# Shaping a nanobody loop against PqqD

The target is PqqD, the pyrroloquinoline quinone biosynthesis peptide chaperone from Myxococcia: MGCATVRPRHDRALLEGRSVSDDARRPVLARRARLRWDAARSRHVVVVPEGVLALTEEGAEITALLDGQRSLRAVIDAVAGAHPEAPRELVEADVREFVQRLVERGYVTLEAP

The starting binder is a nanobody (VHH): EVQLVESGGGLVQPGGSLRLSCTASGMINIPNIMGWYRQAPGNQRELAATISSDGTINYADSVKGRFTISRDKNTVYLQMNSLKPEDTAVYYCHLQLFVHKGYTEHYWGQGTQVTVSS

Backbone model:
């Protein structure tokens, strides 16, 4: 039985295309944002006209993969593959949360497949 | 997106007072620090005063007792009393947002000139 309860607005539809579509989209830094190396502070930053995002090493690893050429799933797989010592579920959750924050803040856009 | 709008600078006599204000547009209900940095010609930008969203305040030694920072939500004020010629500088509003463990956001105002001269 899998019938999605239509209780609200197809929350059960998480098994439908919405969840899959999110993973298939290609995250990319917004046009106004640029990834740069800050030599003075030995860290990567994202520069925008109004400010700077100071990245941790983990944040920089993820951000470097946000080039619009790979899906969110591929980004997750790449980060998880680079960290085989970490539980994959935790890596996946961290990457999703990080990318989601950048999208919510307007520094990353999700492009269609 | 987030913008900082500063006001309140100007020319004032030694011993005078000025009040700076800065409002962050797009204010967010997340941990943050707002404050003021200043830069005199030929010098590095230095901290003057900060106030966090939890109310914690910090002052540079050079301004303690003369400057008072206060905050009303997304607007920060710097009351500058007993001004001295060495307080002459461009004052920059600064916002640091603790958005995520993977990064922090830093925003700067365009700066407002404070000149203390007779």
């Amino acid at each position: 039985m899998g019938c999605a309860t239509v209780r609200p607005r197809h929350d059960r539809a998480l098994l439908e295309g919405r969840s899959v579509s999110d993973d298939a989209r290609r995250p990319v830094l917004a046009r106004r944002a640029r990834l740069r190396w800050d030599a003075a502070r030995s860290r990567h930053v994202v520069v925008v006209p109004e400010g700077v995002l100071a990245l941790t090493e983990e944040g920089a690893e993820i951000t470097a993969l946000l080039d619009g050429q790979r899906s969110l799933r591929a980004v997750i797989d790449a980060v998880a593959g680079a960290h085989p010592e970490a539980p994959r579920e935790l890596v996946e959750a961290d990457v999703r949360e990080f990318v989601q924050r950048l999208v919510e803040r307007g520094y990353v856009t999700l492009e269609a497949p | 997106e987030v913008q900082l709008v500063e006001s309140g600078g100007g020319l004032v006599q030694p011993g005078g007072s000025l009040r700076l204000s800065c409002t962050a547009s797009g204010m967010i209900n997340i941990p943050n620090i707002m404050g003021w940095y200043r830069q005199a010609p030929g010098n590095q930008r230095e901290l003057a005063a900060t106030i966090s969203s939890d109310g914690t305040i910090n002052y540079a030694d050079s301004v303690k007792g003369r400057f008072t920072i206060s905050r009303d939500k997304n607007t920060v004020y710097l009351q500058m009393n007993s001004l001295k010629p060495e307080d002459t500088a461009v004052y920059y509003c600064h916002l640091q947002l603790f958005v995520h463990k993977g990064y922090t956001e830093h925003y700067w105002g365009q700066g407002t000139q404070v000149t203390v001269s007779s």

Numbering is sequential along each chain, not by an antibody scheme. The nanobody's CDR3 loop pairs backbone to backbone with the target strand around Val52 and Ala54, and rests against a helix bearing target Asp94, Phe98, Arg101 and Arg105. Every swap below lies in that loop.

Nothing here is measured: structures and outcomes alike are computed predictions.

## Mutant 1

Binder Leu97 only grazes target Arg105. If we swap in p.Leu97Tyr, is the binder predicted to hold on any differently?

Yes, it loses hold, and no reliable pose emerges. The larger ring may disturb the loop, though so faint a contact explains little. We keep the starting design.

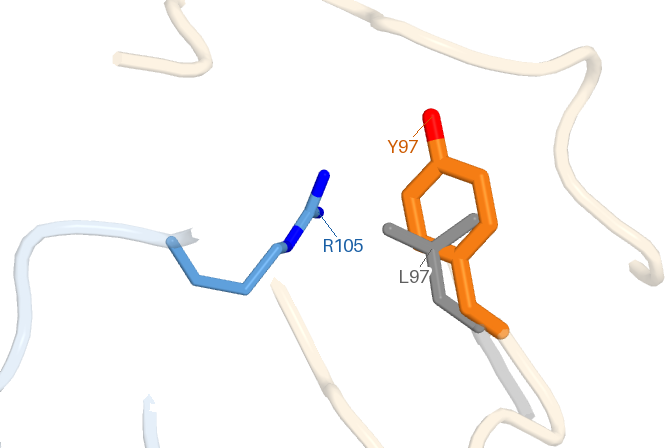
The p.Leu97Tyr swap near target Arg105, with the old side chain gray, the new one orange and the target blue. These views use one predicted model apiece and draw its polar contacts as dashes; the description keeps to bonds found in a majority of the models.

## Mutant 2

Binder Gly102 hydrogen-bonds through its backbone to target Thr56, while binder Tyr107 lies against target Glu50 and Gly51 and hydrogen-bonds to the target's own Tyr107. Do p.Gly102Met and p.Tyr107Arg weaken predicted binding?

No, they strengthen it greatly. Met102 keeps the backbone bonds and reaches target Glu58, Gly59, Ile62, Asp94 and Phe98. Arg107 retains the Glu50 contact and the hydrogen bond, though it sits near the like-charged target Arg105. Methionine plausibly fills space that glycine leaves empty, but the swaps share the credit. This becomes the best design so far.

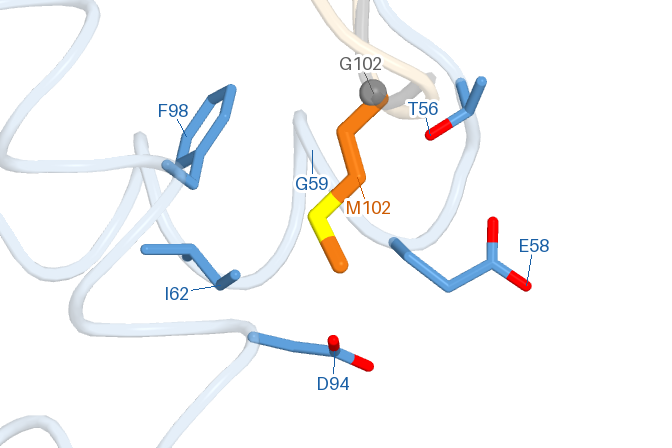
The p.Gly102Met swap among target Thr56, Gly59, Ile62 and Phe98.

## Mutant 3

Binder His100 rests on target Glu97, Phe98 and Arg101. Binder Glu105 lies against target Leu53, forms a salt bridge with target Arg105 and hydrogen-bonds to target Tyr107. What happens when the binder carries p.His100Leu and p.Glu105Tyr?

Predicted binding deteriorates sharply, leaving no trustworthy pose. Tyrosine cannot supply the salt bridge, which may be the cause, although losing histidine could matter too. Neither swap stays.

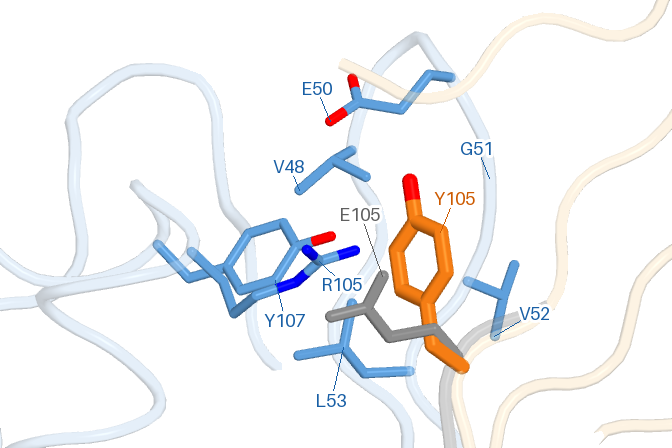
The p.Glu105Tyr swap, laid onto the earlier pose, near target Leu53, Arg105 and Tyr107.

## Mutant 4

Binder Tyr103 nestles among target Leu53, Leu55, Phe98, Arg101 and Leu102, and binder Glu105 pairs with target Arg105. With p.Tyr103Arg and p.Glu105Gly, does the modelled hold change?

Yes, it is far weaker, and the binder's placement becomes uncertain. A charge in a largely hydrophobic pocket and a missing salt bridge are both likely costs, so we move on without them.

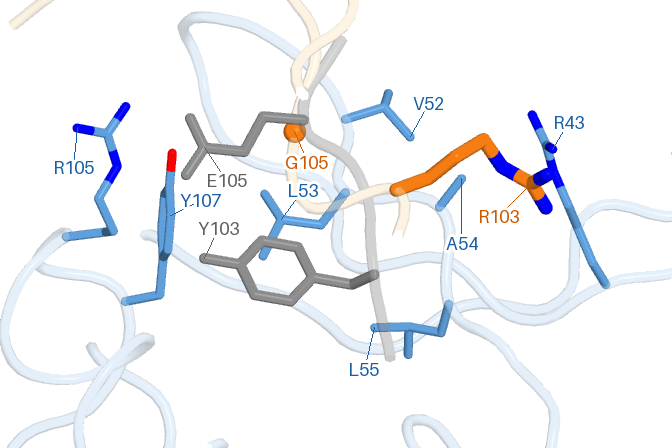
The p.Tyr103Arg and p.Glu105Gly swaps, laid onto the earlier pose, near target Leu53, Leu55 and Arg105.

## Mutant 5

Consider the same pocket-filling ring and salt-bridging acid. Do p.Tyr103Lys and p.Glu105Thr weaken predicted binding?

Yes, severely, with no dependable pose. Lysine would also bring a charge among the target's leucines, and threonine is short and neutral where glutamate reaches a positive partner. Both are dropped.

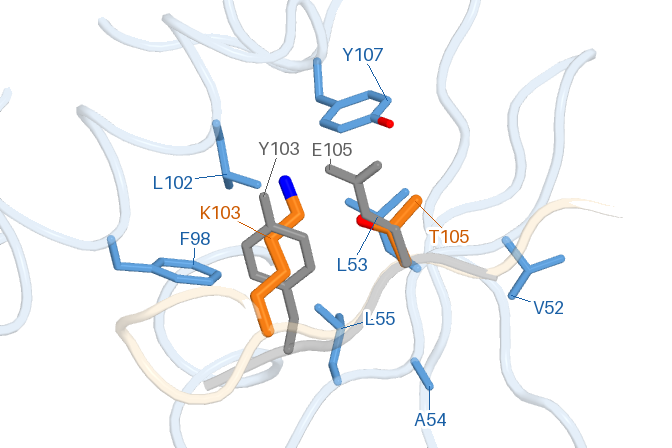
The p.Tyr103Lys and p.Glu105Thr swaps, laid onto the earlier pose, near target Leu53, Phe98 and Tyr107.

## Mutant 6

Binder Leu97 brushes target Arg105, the salt-bridge partner of binder Glu105. What happens with the conservative pair p.Leu97Ile and p.Glu105Asp?

Predicted binding falls steeply, and no pose is convincing. Aspartate keeps the charge but is one carbon shorter, so reach may matter. Yet position 97 has already proved sensitive, and isoleucine could be responsible. We keep neither.

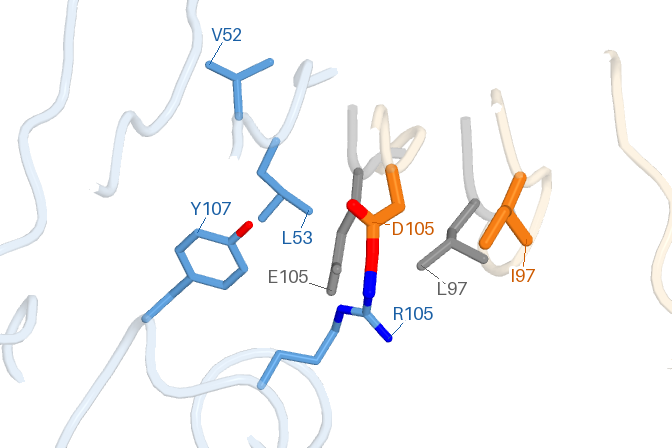
The p.Glu105Asp and p.Leu97Ile swaps near target Leu53, Arg105 and Tyr107.

## Mutant 7

Binder Tyr103 occupies the hydrophobic pocket, while binder His106 lies against target Val52 and pairs with its backbone. If we introduce p.Tyr103Arg and p.His106Ser, is the hold expected to differ?

Yes, much of it is lost, along with any clear pose. Glu105 is intact this time, which strengthens the suspicion that the pocket resists charge, though serine may contribute. The best design so far stands.

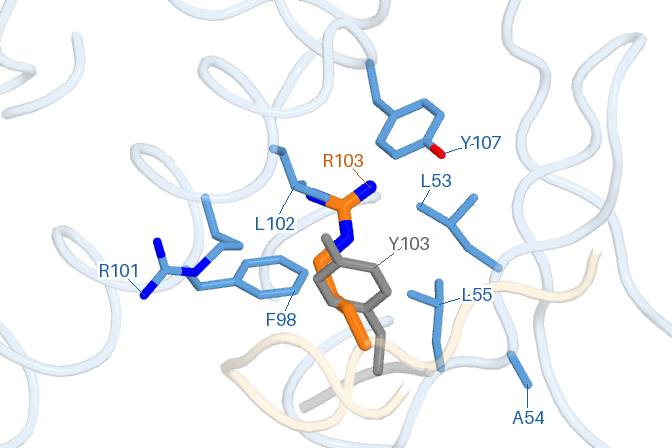
The p.Tyr103Arg swap, laid onto the earlier pose, among target Leu53, Leu55, Phe98 and Leu102.

## Mutant 8

Binder Met102 stretches across target Gly59, Ile62, Phe98 and their neighbors, and binder Arg107 touches target Glu50. Do p.Met102Asn and p.Arg107Tyr weaken computed binding?

Yes, they do. Asn102 adds a hydrogen bond to target Thr56 but packs only against Phe98. Tyr107 recovers its original contacts, while binder Glu105 loses its bond to target Tyr107. The extra polar bond apparently cannot offset these losses, and the mutant is set aside.

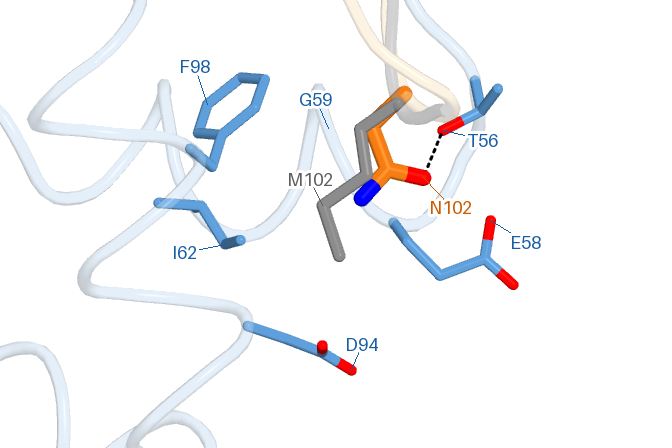
The p.Met102Asn swap near target Thr56, Ile62 and Phe98.

## Mutant 9

Binder Gln96 has no lasting contact with the target, and binder Tyr103 sits in the pocket. What happens with p.Gln96Glu and p.Tyr103Phe?

Predicted binding improves. Phe103 touches the same residues as tyrosine, Glu96 still makes no steady contact, and binder Arg107 is no longer close to target Arg105. Shedding a hydroxyl may suit the greasy pocket, or Glu96 may act indirectly; we cannot separate the two. This is now the best design so far.

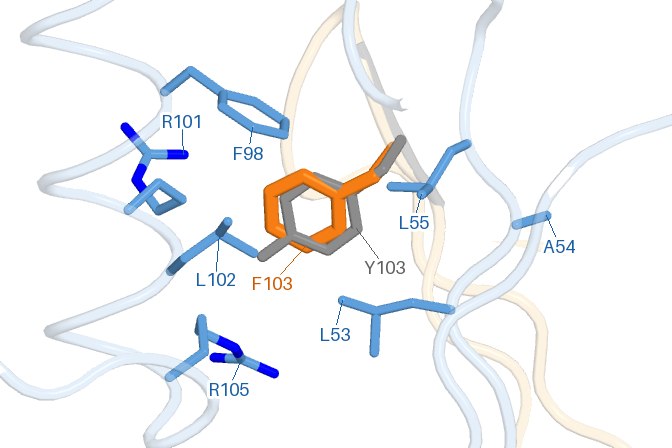
The p.Tyr103Phe swap among target Leu53, Leu55, Phe98 and Leu102.

## Mutant 10

Binder Glu105 pairs with target Arg105, and binder Arg107 now forms a salt bridge with target Glu50. With p.Glu105Arg and p.Arg107Tyr, does the predicted hold change?

Yes, it weakens drastically, and the pose is unresolved. Both salt bridges become impossible, and the new arginine would probably face a like charge. Neither swap is kept.

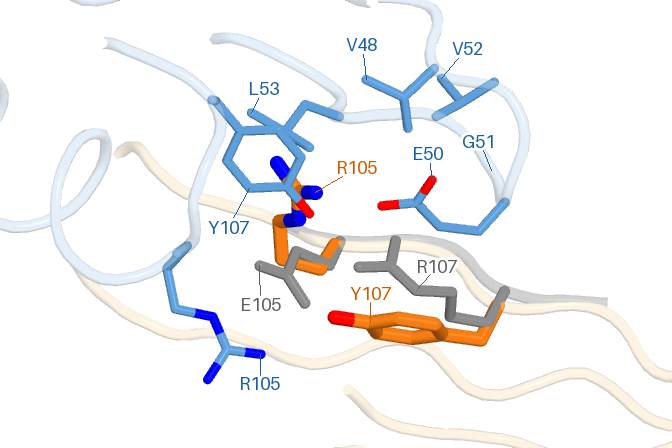
The p.Glu105Arg and p.Arg107Tyr swaps, laid onto the earlier pose, near target Glu50, Arg105 and Tyr107.

## Mutant 11

Binder His100 leans on target Glu97, Phe98 and Arg101, while binder Thr104 pairs with the backbone of target Ala54. Do p.His100Asp and p.Thr104Trp weaken modelled binding?

Yes, by a wide margin. Trp104 keeps the backbone bond and adds packing on target Arg43, Ala54 and Thr56. Asp100, however, packs only on Arg101 and sits near the negative Glu97, while binder Arg107 again approaches target Arg105. Repulsion may outweigh the added contact, or tryptophan may itself fit poorly. We discard both.

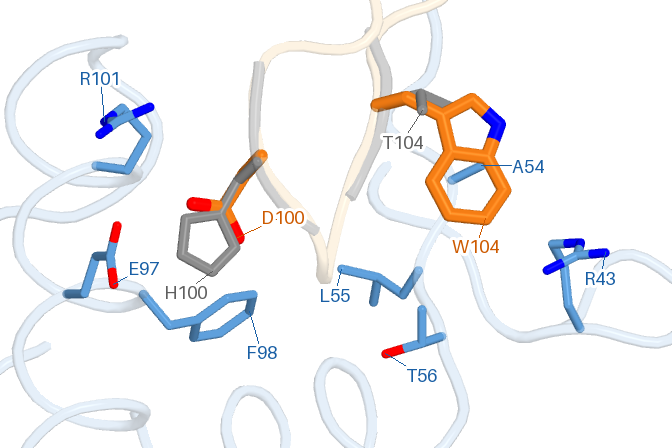
The p.Thr104Trp and p.His100Asp swaps near target Arg43, Ala54, Glu97 and Arg101.

## Mutant 12

Binder Val99 makes a backbone hydrogen bond to target Arg101, and binder Phe103 fills the pocket. What happens with p.Val99Arg and p.Phe103Asn?

Predicted binding deteriorates badly, with no credible pose. Asparagine would probably leave the pocket underfilled and polar, while arginine would approach an already positive stretch of helix. Both are left behind.

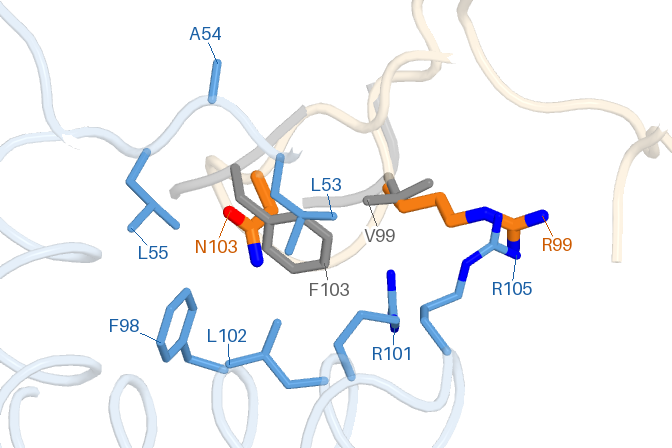
The p.Phe103Asn and p.Val99Arg swaps, laid onto the earlier pose, near target Leu55, Phe98, Arg101 and Arg105.

## Mutant 13

Binder Met102 and Phe103 both touch target Phe98, with methionine also reaching target Glu58 and Ile62. If we swap in p.Met102Asp and p.Phe103Tyr, is the computed hold any different?

Yes, it loosens. Asp102 gains a bond to target Thr56, but packs only on Phe98 and lies near the like-charged Glu58. Binder Tyr103 and Val99 lose their contacts with target Arg101, binder Lys101 loses its salt bridge to target Asp94, and binder Arg107 nears target Arg105. Thinner packing and poorer charge matching likely combine, and we keep neither swap.

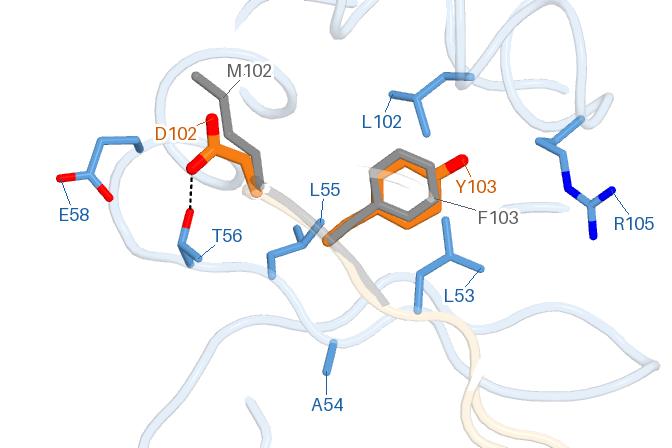
The p.Met102Asp and p.Phe103Tyr swaps near target Leu55, Thr56 and Glu58.

## Mutant 14

Binder Met102 spans the patch around target Ile62, while binder Arg107 bonds to target Glu50 and Tyr107. Do the mild-looking p.Met102Leu and p.Arg107Lys weaken predicted binding?

Yes, greatly. Leu102 keeps the backbone bonds but packs only on target Gly59 and Phe98, and Lys107 merely skims Glu50. Keeping hydrophobicity and charge seems insufficient, perhaps because length and shape matter at one or both sites. The pair is dropped.

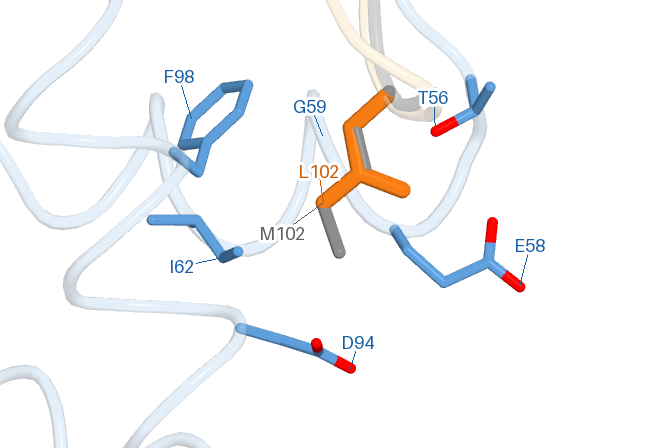
The p.Met102Leu swap near target Gly59, Ile62 and Phe98.

## Mutant 15

Binder Met102 and Phe103 supply broad packing around target Phe98. What happens when p.Met102Gly and p.Phe103Tyr restore the starting residues?

Predicted binding drops a long way. Gly102 retains only its backbone bonds to target Thr56. Binder Tyr103 and Val99 again lose touch with target Arg101, and binder Arg107 nears target Arg105. This differs from mutant 13 only at 102 and suffers more, suggesting that having a side chain there matters. Met102 and Phe103 stay.

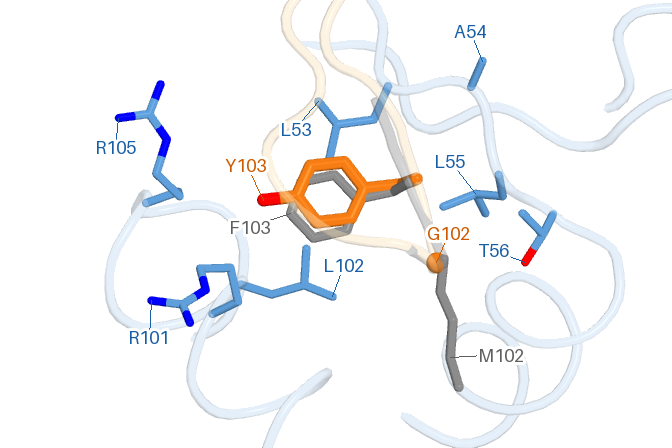
The p.Phe103Tyr and p.Met102Gly swaps near target Leu55, Thr56 and Arg101.

## Mutant 16

Binder Thr104 meets the target only through its backbone bond to Ala54. With p.Thr104Ser alone, is the binder expected to hold on any differently?

Yes, it holds on better. Ser104 makes the same bond, so the contacts do not explain the gain. Removing a methyl group while keeping the hydroxyl may let the loop settle more easily. We have a new best design so far.

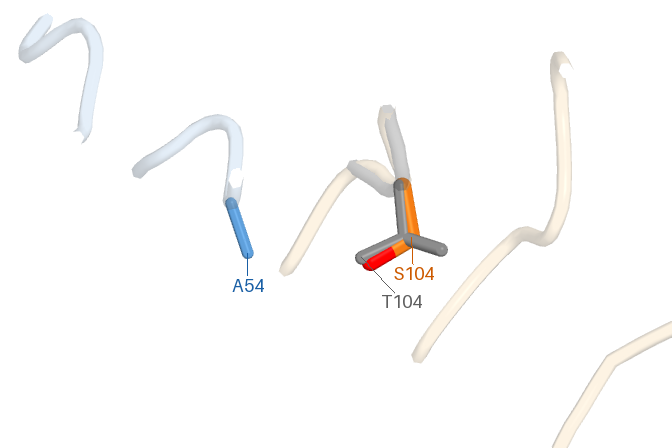
The p.Thr104Ser swap beside target Ala54.

## Mutant 17

Binder Val99 now packs on target Arg101 and Arg105 as well as bonding to the former, and binder Ser104 pairs with target Ala54. Do p.Val99Thr and p.Ser104Leu weaken predicted binding?

Yes, markedly, and no firm pose remains. Threonine makes a packing side chain more polar, while leucine replaces a small polar one with hydrophobic bulk. Either could be the cause, and neither is retained.

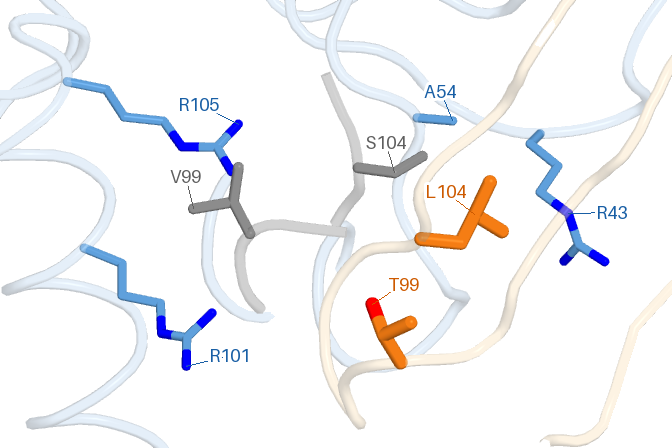
The p.Ser104Leu and p.Val99Thr swaps near target Ala54, Arg101 and Arg105.

## Mutant 18

Binder Met102 reaches target Ile62 and its surroundings, and binder Ser104 bonds to target Ala54. What happens with p.Met102His and p.Ser104Ile?

Predicted binding deteriorates greatly. His102 hydrogen-bonds to target Thr56 and Asp94 and packs on Glu58, Gly59 and Phe98, but misses Ile62. Ile104 keeps the backbone bond, and binder Arg107 nears target Arg105. Polar bonds may be a poor trade for methionine's reach, though isoleucine could also be costly. We take neither forward.

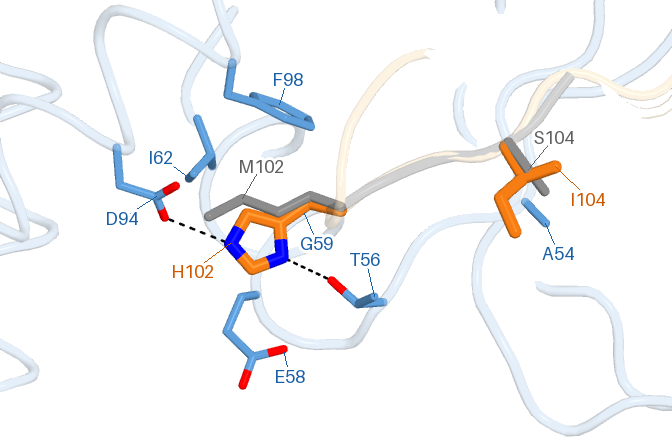
The p.Met102His and p.Ser104Ile swaps near target Ala54, Thr56, Ile62 and Asp94.

## Mutant 19

Binder Ser104 still contacts only the backbone of target Ala54. If we swap in p.Ser104Val alone, does the modelled hold change?

Yes, it weakens sharply, and the pose becomes unreliable. Valine is shaped much like threonine, which is tolerated here, so the missing hydroxyl is a likelier cause than branching alone. No contact with the target confirms this. Serine stays.

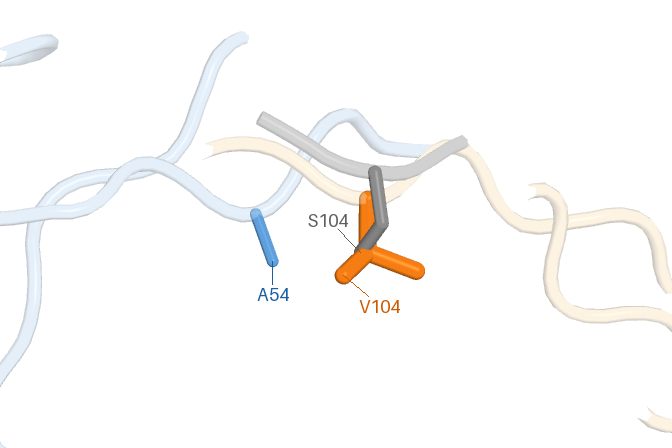
The p.Ser104Val swap, laid onto the earlier pose, beside target Ala54.

## What this target wants

The best design overall is mutant 16, carrying p.Gln96Glu, p.Gly102Met, p.Tyr103Phe, p.Thr104Ser and p.Tyr107Arg. Its interface is confidently modelled, and it is predicted to bind far better than the start.

Its sequence is: EVQLVESGGGLVQPGGSLRLSCTASGMINIPNIMGWYRQAPGNQRELAATISSDGTINYADSVKGRFTISRDKNTVYLQMNSLKPEDTAVYYCHLELFVHKMFSEHRWGQGTQVTVSS

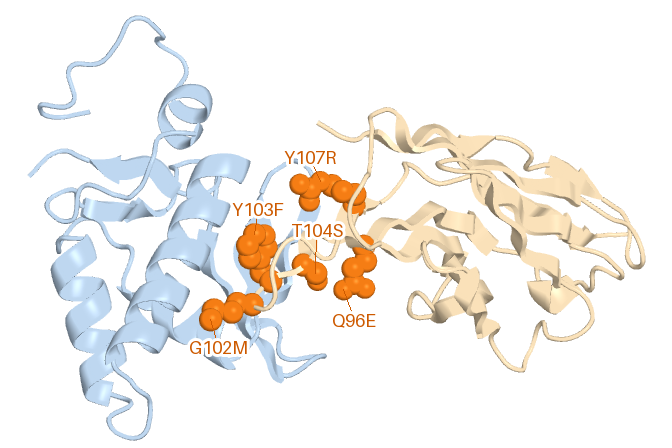
The final complex, with the target pale blue, the binder pale orange and the side chains that differ from the start as orange spheres.

The predictions favor a loop whose backbone pairs with target Val52, Ala54 and Thr56 through binder positions 106, 104 and 102. Position 102 does best with a long, flexible, nonpolar methionine reaching target Ile62 and Phe98. Position 103 suits an aromatic ring in the leucine-lined pocket, and 104 a small hydroxyl side chain, with serine ahead of threonine.

Around this core, the favored design matches charges: binder Lys101 with target Asp94, binder Glu105 with target Arg105, and binder Arg107 with target Glu50. It also keeps binder Val99 and His100 against the helix, and Leu97 unchanged.

The predictions disfavor charged or small polar residues at 103, hydrophobic ones at 104, acids at 100 or 102, and replacing Glu105 or Met102. Most of these lessons rest on paired swaps and remain inferences; only p.Leu97Tyr, p.Thr104Ser and p.Ser104Val are tried alone.